A lone leucine, set in a threonine-rich strand beside a helix bearing several acidic side chains, marks this site on a helix-turn-helix DNA-binding domain protein from Caudoviricetes. The binder is a nanobody. All structures and binding changes described here come from a computer model's assessment of predicted interfaces, not from measurement.

Target: MKDTAPARARTTRTTELTTTRSLTLGDLGAFVRECEGEGWTPDASVTFHQQHGDRPGELSTYSLRVSETR

Starting nanobody: QVQLVESGGGSVQAGGSLRLSCAASGNTYLLERMGWFRQGPGKEREGVASIIIGDGSTYYTDSVKGRFTISQDNAKNTIYLQMNSLKPEDTAMYFCAGKLKFTLRTNGKERSDYWGRGTQVTVSS

The predicted pose of the binder on its target:
């Protein structure tokens, strides 16, 4: 008989900071402090992303993210 | 995380003065602007005054200009609202709020500000 129990869905945990200004060392420090308060460990990988503005006068966005899939 | 704690509320007769304080603690580097909102009986919450932490620029709603002064003590991570020439229409719950320098998002839930629990100000005629 085939087991029909539903598979457990994977979840992705993320914490992300987004801003329209260039990131500073202070911003990085604040992001680390926030992540520590949420239980992230020092081994967590951080990714950086920049989304360029499409229209005249539209600012770029800058993001820092930690994520894991469980 | 940032915690905001208000103090200094109370009762006063019209024409009197009160000074509110709001102390910020925790990850206070996150804060770009702090300020005061109020909600009177049967009214919607409205902005009262704010200050940009970095350069000290201040903003006031028209009904309080010349009577209220917002200031900051960065060493204490605290802002103040000096309220002079108080009127009965200033009666409200006063809330401290802090706006973040950037948007934080945890598992899709966005956060861009923090709020205190509020302190009551009552002005009797």

Numbering runs sequentially along each chain rather than by an antibody scheme. The nanobody's CDR3 lies along the target strand, pairing backbones with Thr14, Glu16 and Thr18 and covering that leucine, Leu17. Its CDR1 meets the target helix around Ala30. Every change is made in the nanobody, and each variant is compared with the template, the best design so far.

With Tyr29→Asn in CDR1 and Lys101→Tyr in CDR3, predicted affinity falls sharply. Tyr29 had hydrogen-bonded to target Thr24 and covered Gly26, Asp27 and Ala30, whereas Lys101 only grazed the target. The variant has no reliable docked structure, and the two effects cannot be separated.

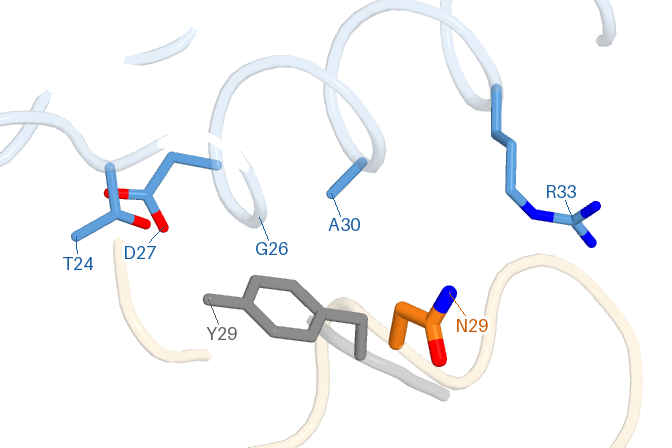
Tyr29→Asn near target Thr24, Gly26, Asp27 and Ala30, with the old side chain gray, the new one orange and target residues blue. The close-ups each come from a single predicted structure, whose polar contacts are dashed; the description keeps to bonds found in a majority of the models.

Phe102→Tyr and Thr103→Val, both in CDR3, improve the modelled interface. The ring still rests against target Leu17, Thr19 and Asp27, and now adds a hydrogen bond to Asp27. Valine, well suited to strands, preserves the backbone pairing with target Thr18. Although CDR1 loses some contacts, this variant becomes the template.

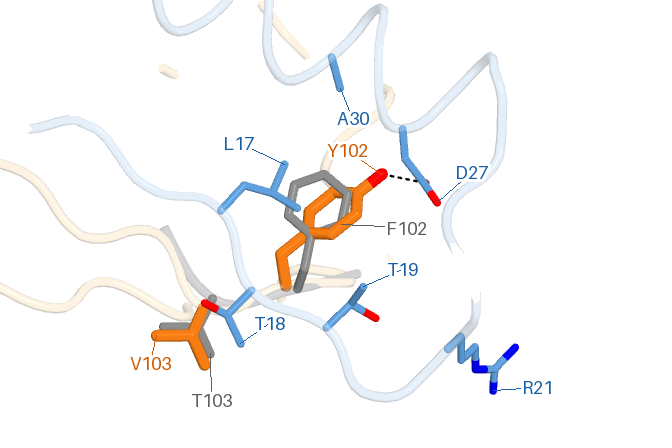
Phe102→Tyr and Thr103→Val beside target Leu17, Thr18, Thr19 and Asp27.

Leu104→Ile with Asn107→Gly leaves predicted affinity about level. Isoleucine touches target Glu34 but loses Leu17, while glycine retains only the backbone pairing with Thr14. New salt bridges to target Arg21 and Glu38 may compensate. The template is unchanged.

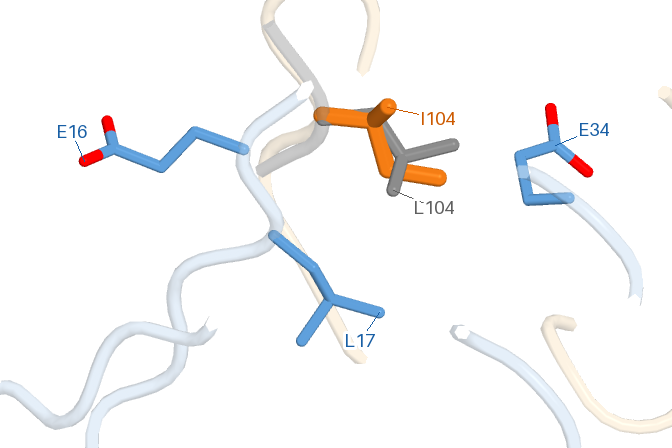
Leu104→Ile near target Glu16, Leu17 and Glu34.

After Tyr29→Ile and Leu30→Phe, the modelled interface deteriorates severely. Isoleucine keeps target Gly26 but loses Ala30. Phenylalanine presses against target Leu17, Ala30 and Glu34, where leucine made little contact, and the nanobody's Asn27 loses its hydrogen bond to the Ala30 backbone. The new shapes may seat CDR1 poorly on the helix.

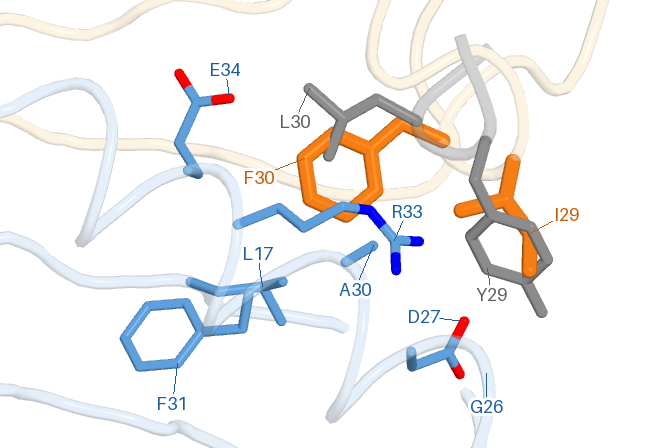
Tyr29→Ile and Leu30→Phe near target Leu17, Gly26, Ala30 and Glu34.

Tyr102→Leu with Gly108→Asn lowers predicted affinity. Leucine still meets target Leu17 but gives up Thr19 and Asp27, hydrogen bond included. Asn108 finds no lasting partner, so nothing at that end of CDR3 appears to repay the loss.

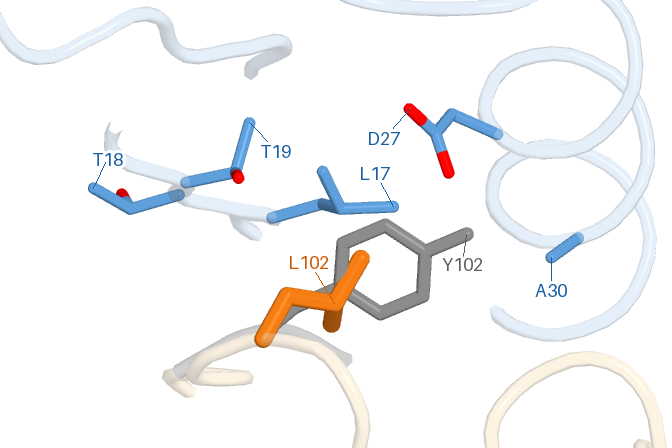
Tyr102→Leu beside target Leu17, Thr19 and Asp27.

The modelled interface deteriorates when Val103→Thr is combined with Gly108→Phe. Backbone pairing with target Thr18 survives, Phe108 makes no persistent contact, and the nanobody's Thr106 loses its hydrogen bond to target Glu38. Replacing the flexible glycine may strain the loop, though the loss of valine could also matter.

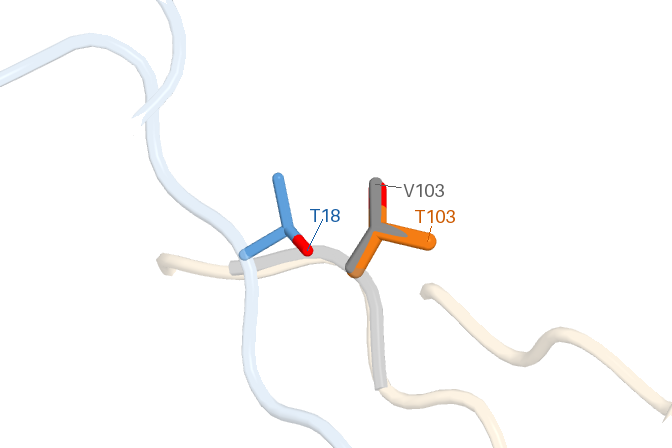
Val103→Thr beside target Thr18.

For Tyr102→Asn with Leu104→Ile, predicted affinity falls. Both new residues touch only target Leu17, forfeiting Thr19, Asp27 and Glu34 between them. Asparagine can donate hydrogen bonds, but seems too short to supply the one tyrosine makes to Asp27.

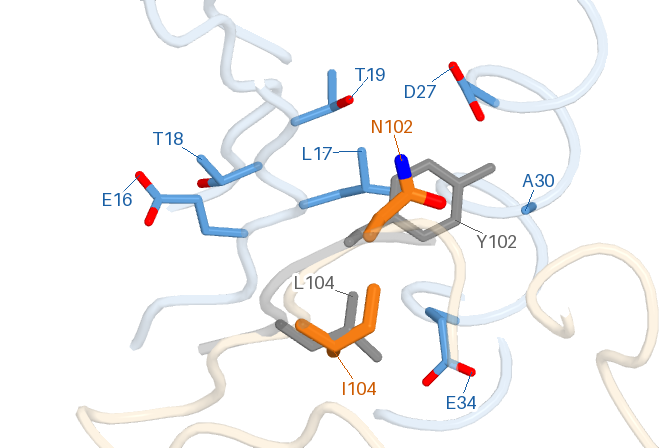
Tyr102→Asn and Leu104→Ile near target Leu17, Thr19, Asp27 and Glu34.

Leu30→Lys alone makes the modelled interface deteriorate drastically, leaving no dependable placement for the nanobody. Leucine only brushed target Ala30 and Glu34, so lost contacts explain little. A charge may be poorly tolerated here, or leucine may help shape CDR1.

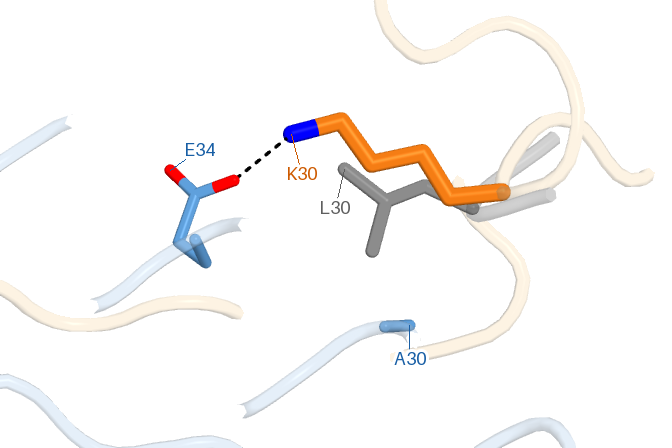
Leu30→Lys near target Ala30 and Glu34.

With Tyr29→Phe, predicted affinity holds steady. Either ring lies against target Gly26 and Ala30. The hydroxyl appears dispensable, since its bond to target Thr24 is already absent from the template, which remains in place.

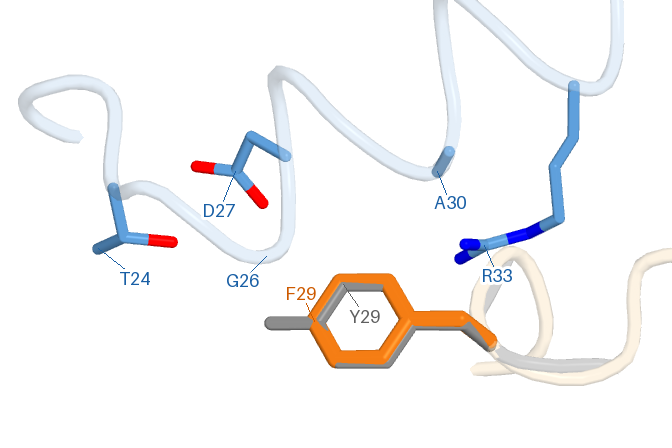
Tyr29→Phe above target Gly26 and Ala30.

Taken alone, Leu30→Phe lowers predicted affinity. The ring reaches target Leu17, Ala30 and Phe31, but the nanobody's Asn27 loses its hydrogen bond to target Arg33, suggesting that the bulk displaces CDR1. The fall is milder than when Ile29 accompanied it, implying that isoleucine added to that loss.

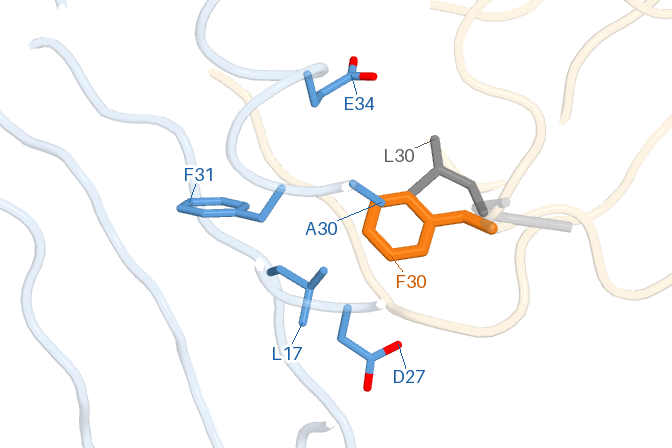
Leu30→Phe among target Leu17, Ala30 and Phe31.

Lys101→Arg leaves the modelled interface much as it was. Where lysine skimmed target Thr19, arginine makes a backbone hydrogen bond to target Arg21 but also brings like charges together. These effects may cancel, and the change is not retained.

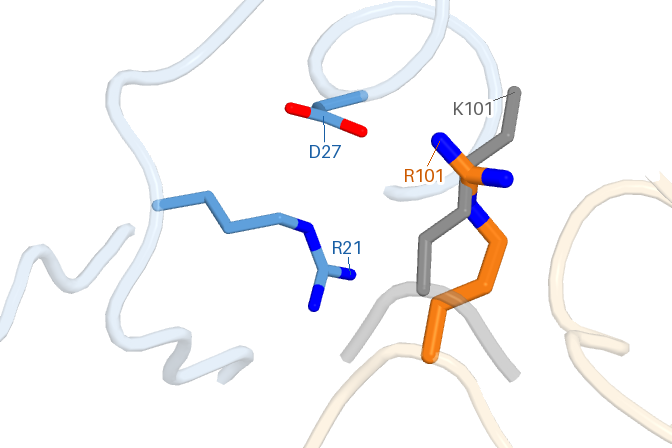
Lys101→Arg near target Arg21 and Asp27.

Predicted affinity falls steeply with Gly108→Pro, and no convincing complex emerges. Glycine had hardly any contact with target Thr14. Proline's restricted backbone probably disturbs the loop just where the neighbouring Asn107 pairs with the target strand.

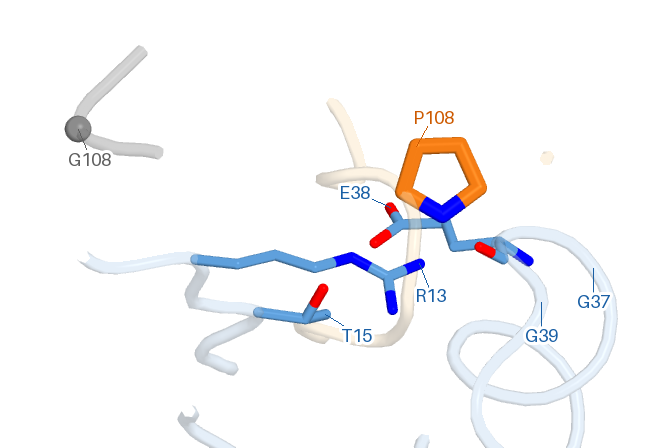
Gly108→Pro laid onto the template's pose, near target Arg13, Thr15 and Glu38.

With Thr106→Tyr in CDR3, predicted affinity rises. Threonine offered a hydrogen bond to target Glu38. Tyrosine instead lies against Thr15, Glu34 and Glu38 and hydrogen-bonds to Glu34, while the nanobody's Gln1 picks up a bond to Glu38. A ring with a polar tip seems well suited to bridging the strand and the acidic helix. This is the new template.

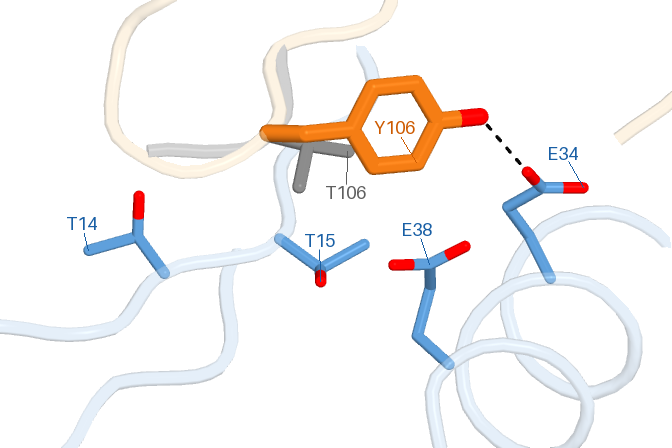
Thr106→Tyr among target Thr15, Glu34 and Glu38.

Tyr102→Phe with Tyr106→Trp causes a large fall in predicted affinity. Phenylalanine keeps its neighbours but cannot hydrogen-bond to target Asp27. Tryptophan touches only target Thr15, abandoning both glutamates. Aromatic character alone appears insufficient, although each position's share of the loss is unknown.

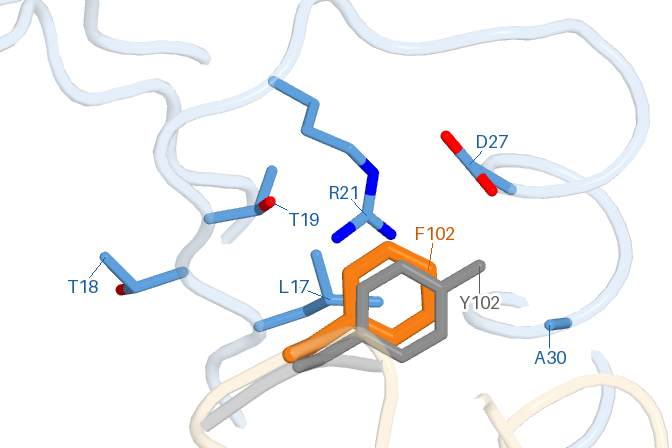
Tyr102→Phe beside target Leu17, Thr19 and Asp27.

Under Leu104→Phe, the modelled interface deteriorates greatly. The ring keeps leucine's contacts with target Leu17 and Glu34 and adds Thr15, Glu16 and Phe31. More contact need not mean a better fit: a rigid ring may crowd this space between strand and helix.

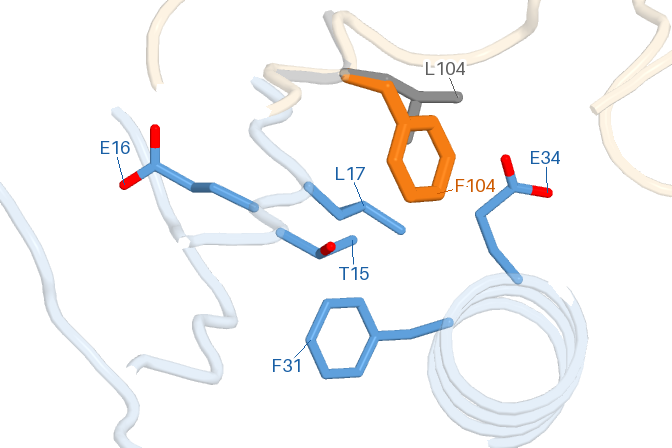
Leu104→Phe among target Thr15, Glu16, Leu17, Phe31 and Glu34.

Leu104→His sends predicted affinity sharply down. Histidine stays against target Leu17 and hydrogen-bonds to Glu38, but both it and the nanobody's Tyr106 lose touch with target Glu34. Like phenylalanine, it may be the wrong shape, and its polarity is a poor match for Leu17.

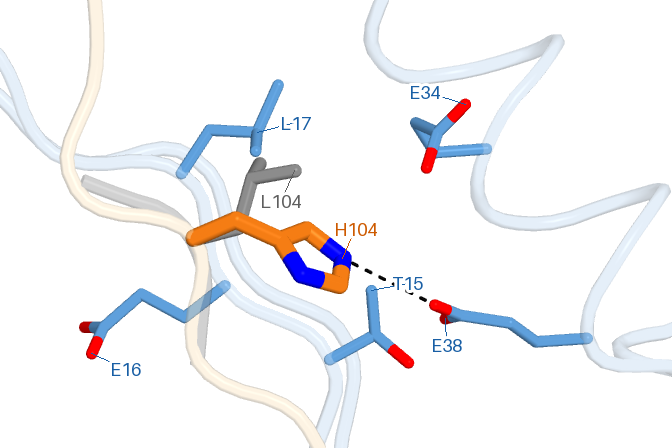
Leu104→His near target Leu17, Glu34 and Glu38.

With Tyr102→Arg and Val103→Leu, the modelled interface deteriorates heavily. Arginine keeps tyrosine's neighbours and forms a salt bridge with target Asp27, and leucine maintains the pairing with Thr18. Farther along CDR3, however, contacts with target Thr14, Thr18 and Glu34 are lost. The loop may shift at a cost that the salt bridge cannot cover.

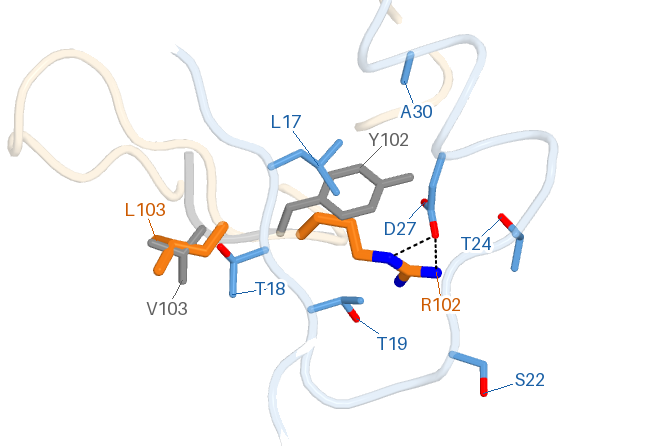
Tyr102→Arg and Val103→Leu near target Leu17, Thr18, Thr19 and Asp27.

Tyr29→Leu with Leu104→Met raises predicted affinity. Leu29 keeps target Ala30 and trades Gly26 for Arg33, which also gains contacts from the nanobody's Gly26 and Asn27. Methionine retains target Leu17 while releasing Glu34. CDR1 seems to settle closer to Arg33, perhaps helped by methionine's flexibility, but neither change can be credited alone. Both are carried forward.

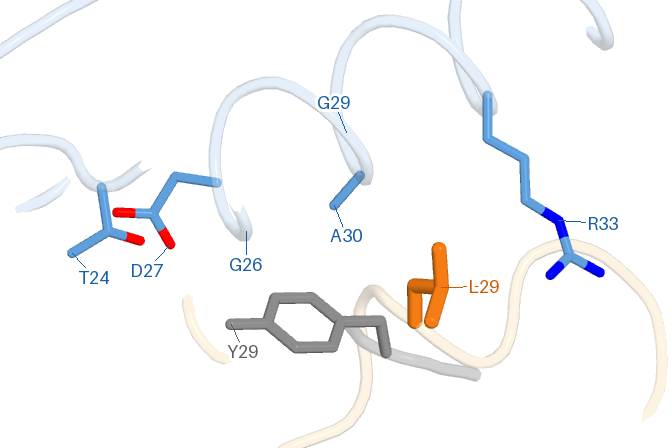
Tyr29→Leu near target Gly26, Ala30 and Arg33.

This variant is the best overall, with a confidently modelled interface and predicted affinity far above the start. It carries Tyr29→Leu, Phe102→Tyr, Thr103→Val, Leu104→Met and Thr106→Tyr.

Final nanobody: QVQLVESGGGSVQAGGSLRLSCAASGNTLLLERMGWFRQGPGKEREGVASIIIGDGSTYYTDSVKGRFTISQDNAKNTIYLQMNSLKPEDTAMYFCAGKLKYVMRYNGKERSDYWGRGTQVTVSS

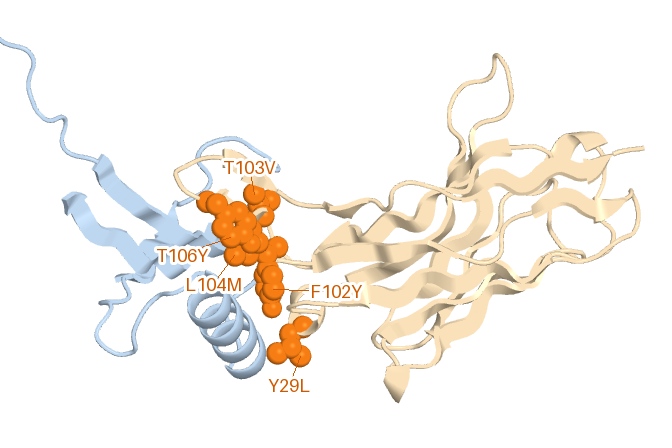
The final complex, with the target pale blue, the nanobody pale orange and side chains that differ from the start as orange spheres.

For this target, the predictions favor a CDR3 that pairs with the strand through the backbones of Val103, Arg105 and Asn107, with Arg105 also forming a salt bridge to target Glu16. They favor tyrosines at nanobody positions 102 and 106, each laying its ring on the surface and offering its hydroxyl to an acid, target Asp27 and Glu34 respectively. Between them, position 104 does best with methionine or leucine against target Leu17. In CDR1, the preferred arrangement has leucines at 29 and 30, with Asn27 hydrogen-bonding to target Ala30, Arg33 and Glu34.

The predictions argue against rings at 104, lysine or phenylalanine at 30, and replacing Gly108, especially with proline. Variants that give up Tyr102 also fare worse, though always alongside another change. Extra contacts or a new salt bridge are not enough in themselves: the modelled interface favors side chains that fit while leaving their neighbours' interactions intact.